A nanobody against a TnsA endonuclease N-terminal domain-containing protein

The surface this nanobody covers combines target loops, a short stretch of strand and a helix bearing two phenylalanines. It offers exposed backbone for hydrogen bonds, hydrophobic side chains for packing and charged groups for salt bridges. The target is a TnsA endonuclease N-terminal domain-containing protein from Burkholderiaceae, and the sequence may represent just one domain.

Target sequence: MHLRLLRGRPILKWPIVLPPHDPQGISSAGEFRCWKKACASKLGIAGAYFSRKAGGRTWCHSHLEEKLLRFFDMCPFVVEIRTQYPSLDFEKFERYLMSGKRLPRSSIMTIDFMLTLQIPGCPFRVYHAVSGKPAALLDEPDVESRHMREARDNSTWGCSHEIMTEFDVTPVEHINHRRLLSYMLHTINIEDYVLPAAELARALLATTAKGTLNRVLTMVGKRHGWEQRTAYKIFGIAHFLGYLRWNHFYEVHRDKPMMLLK

Starting nanobody: EVQLVESGGGLVQAGGSLRLSCAASGFTNLPILMDWYRQAPGKQRVVVASIRTDGRAKYSNSVKGRFTISRDNAKNTVYLQMNSLKPEDTAVYYCAATTLLTEHPDYDIYWGQGTQVTVSS

Backbone model:
Amino acid sequence: MHLRLLRGRPILKWPIVLPPHDPQGISSAGEFRCWKKACASKLGIAGAYFSRKAGGRTWCHSHLEEKLLRFFDMCPFVVEIRTQYPSLDFEKFERYLMSGKRLPRSSIMTIDFMLTLQIPGCPFRVYHAVSGKPAALLDEPDVESRHMREARDNSTWGCSHEIMTEFDVTPVEHINHRRLLSYMLHTINIEDYVLPAAELARALLATTAKGTLNRVLTMVGKRHGWEQRTAYKIFGIAHFLGYLRWNHFYEVHRDKPMMLLK
Amino acid sequence: EVQLVESGGGLVQAGGSLRLSCAASGFTNLPILMDWYRQAPGKQRVVVASIRTDGRAKYSNSVKGRFTISRDNAKNTVYLQMNSLKPEDTAVYYCAATTLLTEHPDYDIYWGQGTQVTVSS
């Protein structure tokens, strides 16, 4: 399965209701905690990031992982994000146990992302693992071998697996995701803005008004009794919930045209 | 607090059957693996059967075909159906549960107190 090839226009129902655990017995995002000490001590640049779908603060180990995190946050198919999801080679683990031995701690690994998806027309939610890899490394035997093993193990409990690269999120798209998320950053209760977000989306898709994003958004917001800051917040939330879709060939910028997809 | 409570042990004639149960409580995550071990007098504790959260099971060669492990994730309980019992199966049977730690790259194994199974000739 490839996340970017999914069809439909899902609307994210907020708040998200999650089971306590996934089929592997690992806690859902609200209680899930990644292995931040192991993450923070490894190679590359590690950082903590806020994600509503991750239940708050979560960790990424690279710029690529940050780009993917922001994409998943803005993807209406995605209802839950868990970073640094624990991965165990069960065949190796079971061999050690059957031999009366303890699996070395260094053999416990992580998958960059465990996603929970809500796909239109599917009566149940789907688990989808994503590993972020630079495109140049995809042909290396160790990377391919690890991916094949992880995909096989995940398939046994109905979880799909995908590798994503720097080509899956363009620089413009990443800027747009960060900007849209920034508009809603300080929102305490997204629930209060679900109806306003749907109304803003309807008005923006129906308007013939011309000008910059700022001019159009401010004008439409004013007609609804919203101050400019509130209109931007609702605009970010409308994208987050899936009521609006932006054309990511173009930058989201106050002084540039409104570039919504129909 | 984590607890594992075994039940179902006892005395049985060779060829008979028993069903062991182990109720687990106090876990934040479900155990990724639940096992039955046994320890015969004067011998080392050895694994008998193992079951993942998704229901996949593995068995030692000495019990394959005779024993069946199963688990109920909703009750956090594991079972061992023991059929065609032999005197060699006489042992204390222990339930074990493996859980991944949430903030450190490690795992812990928790043990029950054990239940005696005695198979008479």

All structures and binding effects here are inferred by computation, not measured. Residues are numbered sequentially along each chain, not by an antibody scheme. Each mutant carries one change to the binder and is compared with the baseline, the best design so far.

Mutant 1. What happens when T102D puts a negative charge into the binder's CDR3 loop? Result: predicted binding is essentially unchanged. The threonine only grazes target R33, C34 and W35, whereas the aspartate rests against R33. Binder L30 also reaches target H21, and binder I32 reaches target F93. An acid beside an arginine looks attractive, but no salt bridge appears, and the starting design remains the baseline.

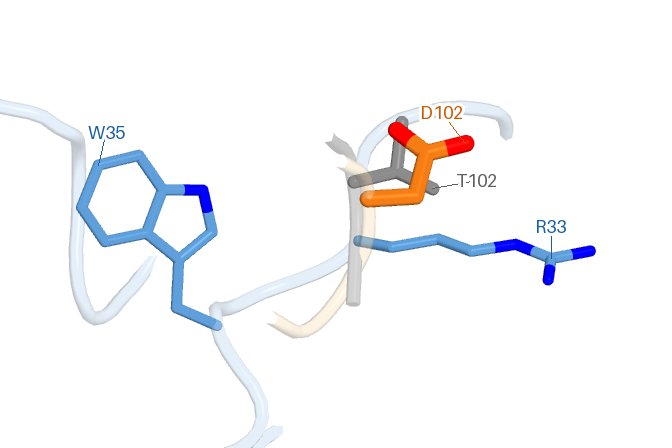
T102D beside target R33 and W35, with the old side chain in gray, the new one in orange and target residues in blue. Dashes in these pictures mark polar contacts in a single prediction; a bond that most other predictions lack is treated as absent in the text.

Mutant 2. Does a longer acid, T102E, behave differently? Result: it too ranks about level with the baseline. Glutamate lies against target R33, the same additional contacts appear, and the backbone of binder T28 gains a hydrogen bond to target S27. The extra reach still yields no salt bridge, and T102 stays.

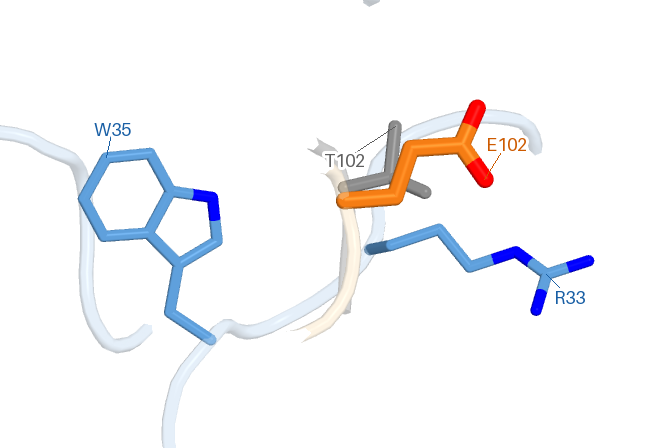
T102E with target R33 and W35.

Mutant 3. How does the binder respond when L30G removes a side chain from CDR1? Result: the change is predicted to weaken binding. Leucine sits against target G25, and the two backbones share a hydrogen bond. The glycine mutant cannot be placed reliably on the target, so its contacts are unknown. Lost packing and a floppier loop are plausible causes, and L30 is retained.

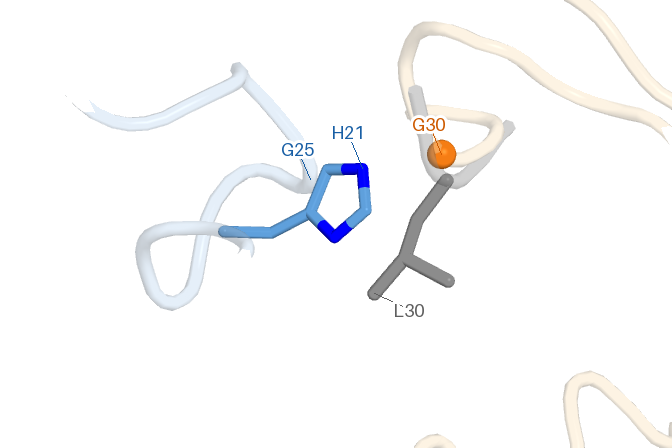
L30G with target H21 and G25.

Mutant 4. What does lengthening an acid in CDR1 with D35E do? Result: the mutant ranks higher and becomes the baseline. Binder D35 only brushes target L97, and E35 has no consistent partner on the target. Elsewhere, binder L30 gains contact with target H21, while binder L33 and R56 lose their packing against target F93 and T156, respectively. These contacts do not clearly explain the gain, which may be indirect.

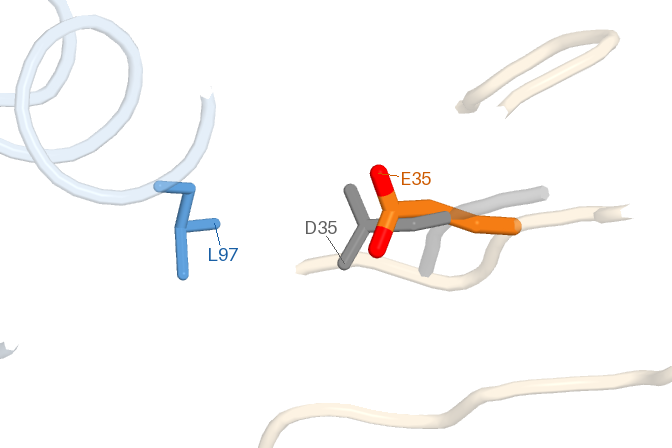
D35E with target L97.

Mutant 5. With E35 in place, how does the more hydrophobic T53L fare in CDR2? Result: the calculation shows no real preference, so T53 stays. Both side chains lie against target Q24. Binder R52 gains a salt bridge to target E94, and binder T102 engages target F32 and the backbone of R33. However, binder L100, L101 and H104 lose contacts with target W35, so gains and losses may cancel.

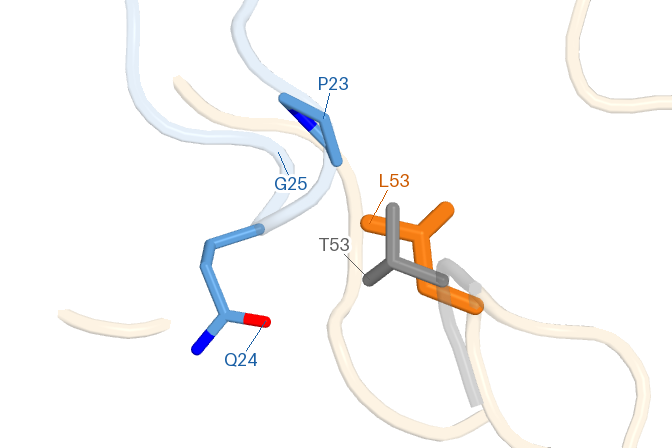
T53L with target P23, Q24 and G25.

Mutant 6. What follows from L30V, which puts a shorter, branched hydrophobic side chain in CDR1? Result: predicted binding is reduced, and the change is dropped. Valine still touches target G25 but loses leucine's contact with target H21 and the backbone hydrogen bond to G25. Neighboring binder N29 also lets go of target I26 and the S27 backbone. Despite some new packing elsewhere, valine seems to seat this loop less well.

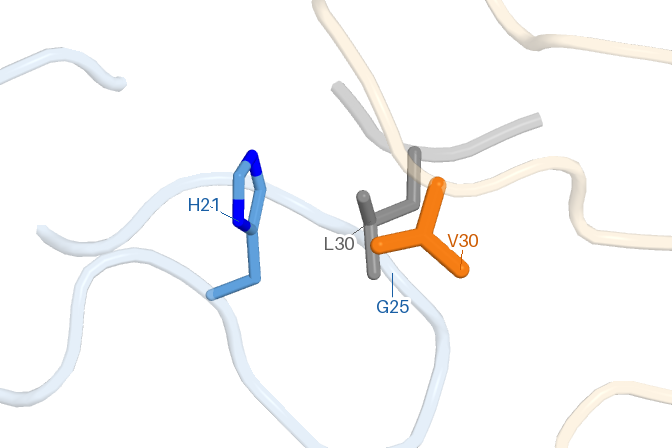
L30V with target H21 and G25.

Mutant 7. What is the effect of replacing a CDR3 proline through P105L? Result: the change is predicted to boost binding greatly, and it joins E35 in the baseline. Proline contacts target W35 and R105, whereas leucine lies against W35, I108 and T110. The surrounding loop trades partners too: binder L100, L101 and H104 give up contacts with target W35, while binder T102 meets target I26 and F32 and hydrogen-bonds to the R33 backbone. A similar trade brings no benefit in mutant 5, which suggests that leucine's fit in this largely hydrophobic patch is what matters.

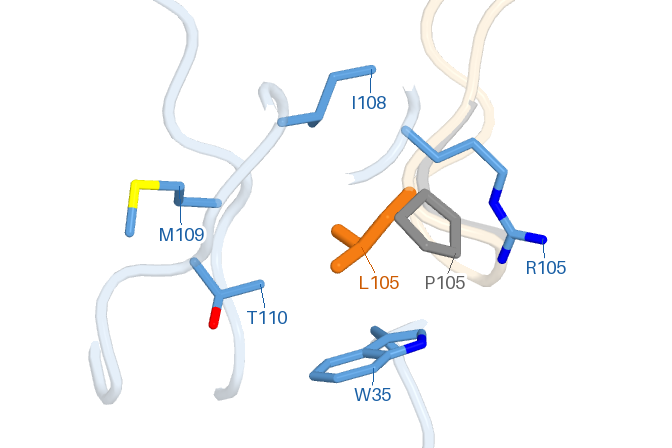
P105L with target W35, R105, I108, M109 and T110.

Mutant 8. Does it matter if E103M removes a negative charge from CDR3? Result: predicted binding stays about the same. Glutamate and methionine both lean on target R33 and share a backbone-to-backbone hydrogen bond with it. That interaction needs no side-chain charge, which probably explains the tolerance. The baseline keeps E103.

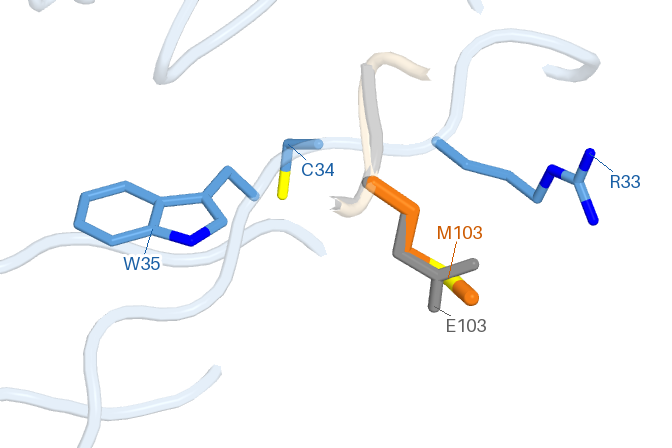
E103M with target R33, C34 and W35.

Mutant 9. How does R56Y, exchanging a positive charge for an aromatic ring in CDR2, compare? Result: it ranks about the same and is not carried forward. Arginine makes only glancing contact with target T156, and tyrosine finds no lasting partner. A salt bridge appears between binder R52 and target E94 without evident benefit. Position 56 seems peripheral in this baseline.

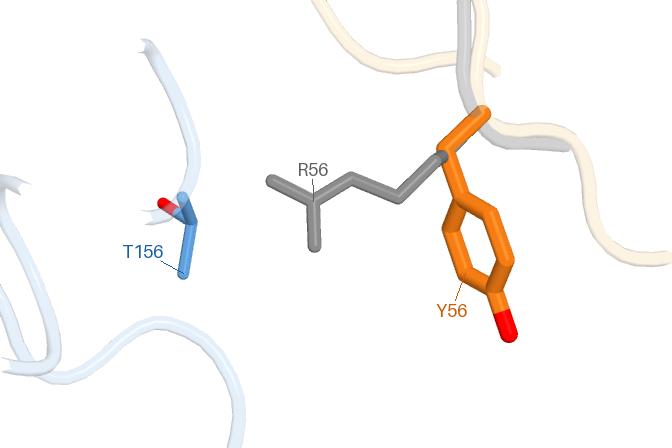
R56Y with target T156.

Mutant 10. What if N29W brings a large aromatic side chain into CDR1? Result: the mutant is disfavored by the calculation. Asparagine rests against target I26 and hydrogen-bonds to both the backbone and side chain of target S27. Tryptophan keeps only the side-chain bond. Binder T28 and L30 also lose their backbone hydrogen bonds to target H21 and G25, suggesting that the bulky ring displaces the loop. N29 stays.

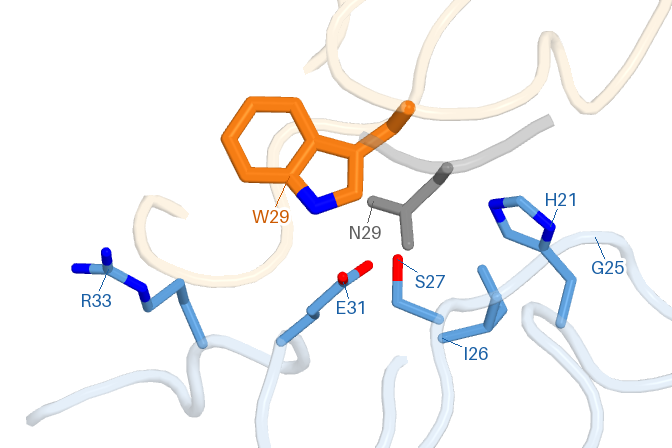
N29W with target H21, G25, I26, S27, E31 and R33.

Mutant 11. How does L30Q, a polar replacement of roughly similar size, perform? Result: it is predicted to diminish binding and is set aside. Glutamine preserves leucine's contacts with target H21 and G25, including the backbone hydrogen bond, so the contacts do not explain the drop. Taken with glycine and valine, it suggests that this position benefits from both leucine's reach and its nonpolar character.

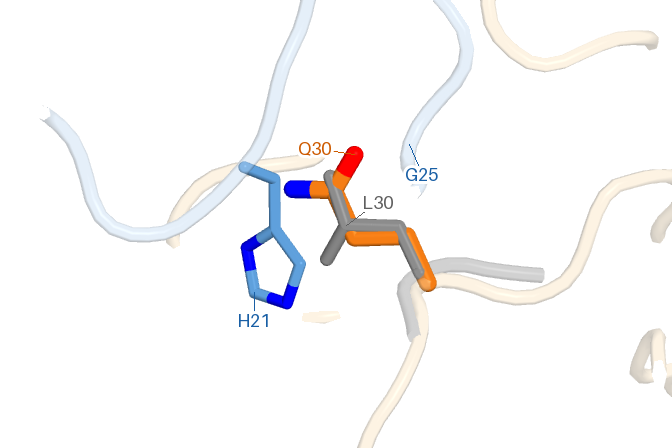
L30Q with target H21 and G25.

Mutant 12. What does a larger hydrophobic side chain do in CDR1, with L33F? Result: predicted binding is about unchanged, and the baseline stands. Leucine contacts target F90, while phenylalanine instead meets F93, E94 and L97 farther along the same helix. Binder K58, T98 and L100 add packing, but binder T53 loses its hydrogen bond to the target Q24 backbone. Broader contact does not necessarily raise a design's rank.

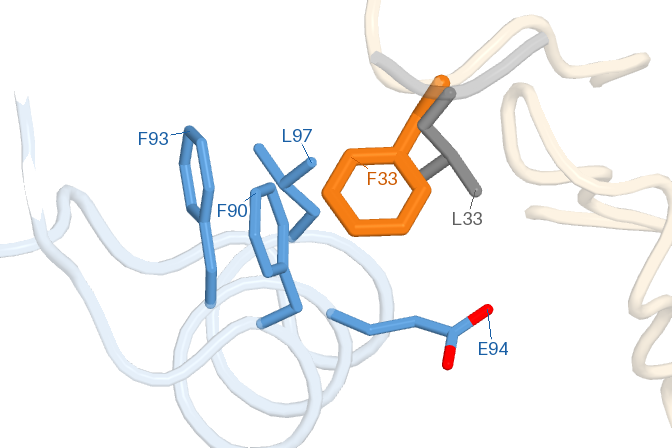
L33F with target F90, F93, E94 and L97.

Mutant 13. And if L33I keeps the size but moves the branch? Result: the calculation is again indifferent. Isoleucine retains the contact with target F90 and adds E94, while binder L100 reaches target L88. The helix appears to accept several hydrophobic shapes here, and L33 remains.

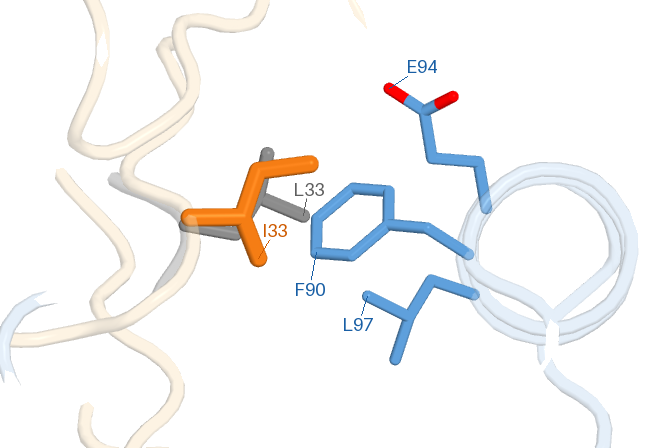
L33I with target F90, E94 and L97.

Mutant 14. What happens when L105D introduces a short acid into CDR3? Result: the mutant ranks far lower, so L105 stays. Aspartate still touches target W35 but abandons I108 and T110. It turns to target K36 and K37, hydrogen-bonding to their backbones, while its own backbone bonds to target R105. Binder T102 shifts as well, leaving target I26, F32 and P86 for W35 and K36. The new polar contacts apparently cannot repay the lost hydrophobic packing.

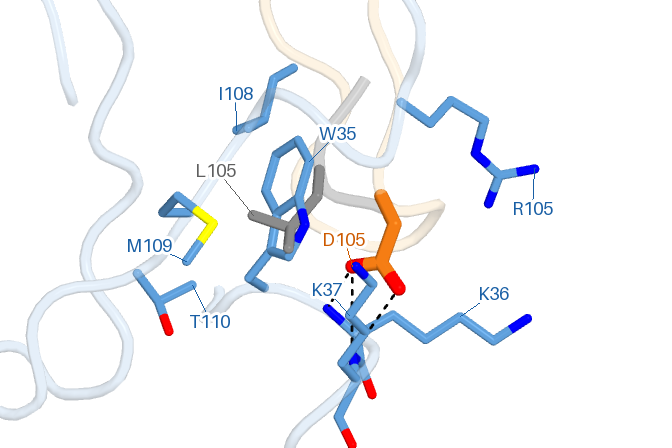
L105D with target W35, K36, K37, R105, I108, M109 and T110.

Mutant 15. How does T53I, replacing a hydroxyl in CDR2 with an ethyl group, fare? Result: it is predicted to strengthen binding and enters the baseline. Isoleucine stays against target Q24 but gives up threonine's hydrogen bond to that residue's backbone, so the contacts alone do not explain the gain. Since leucine makes no difference here, isoleucine's combination of threonine-like branching and extra nonpolar surface may matter. Leucine is tested on an earlier baseline, however, so the comparison is imperfect.

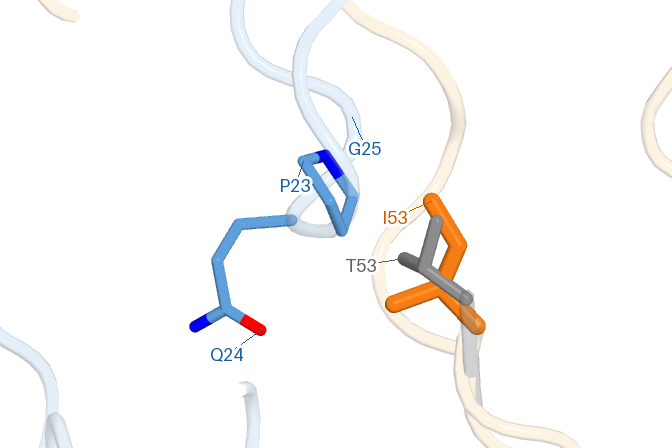
T53I with target P23, Q24 and G25.

The best design of the series carries D35E, T53I and P105L. It ranks far above the starting nanobody, and its interface is predicted with confidence.

Final nanobody: EVQLVESGGGLVQAGGSLRLSCAASGFTNLPILMEWYRQAPGKQRVVVASIRIDGRAKYSNSVKGRFTISRDNAKNTVYLQMNSLKPEDTAVYYCAATTLLTEHLDYDIYWGQGTQVTVSS

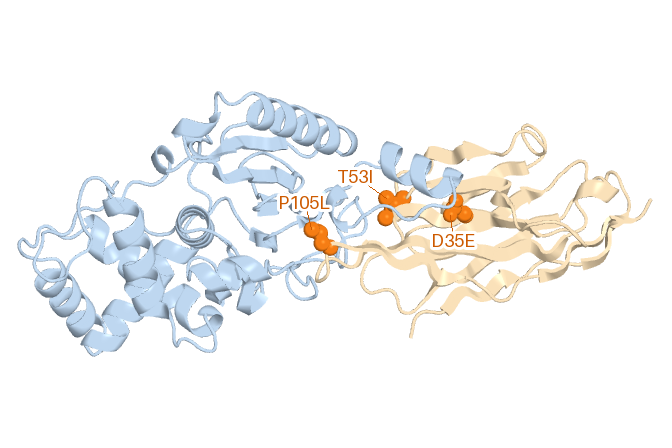
The whole final complex, with the target in pale blue, the binder in pale orange and the side chains that differ from the start as orange spheres.

What, then, does this target want from a binder? The predictions most strongly favor leucine at binder position 105, which in the final model nestles among target W35, P86, I108, M109 and T110. Proline and aspartate both rank far below it. Around it, binder T102 and E103 hydrogen-bond to the target R33 backbone, binder D106 forms salt bridges with target R102 and R105, and binder Y107 lies against target F93, R102 and L103. D106 and Y107 are never varied, so their importance is inferred from contacts alone, as is that of the salt bridge from binder K58 to target E94.

Along the target loop from H21 to S27, the predictions favor a compact hydrogen-bonding asparagine at binder position 29, leucine at 30 and isoleucine at 53. They also prefer glutamate to aspartate at binder position 35, although it makes no lasting target contact. Facing the target helix, binder position 33 accepts leucine, isoleucine or phenylalanine about equally.

The changes in charge tried at binder positions 56, 102 and 103 offer no predicted advantage. The predictions argue against a bulky ring at 29, a smaller or polar side chain at 30 and, above all, aspartate in place of the hydrophobic side chain at 105.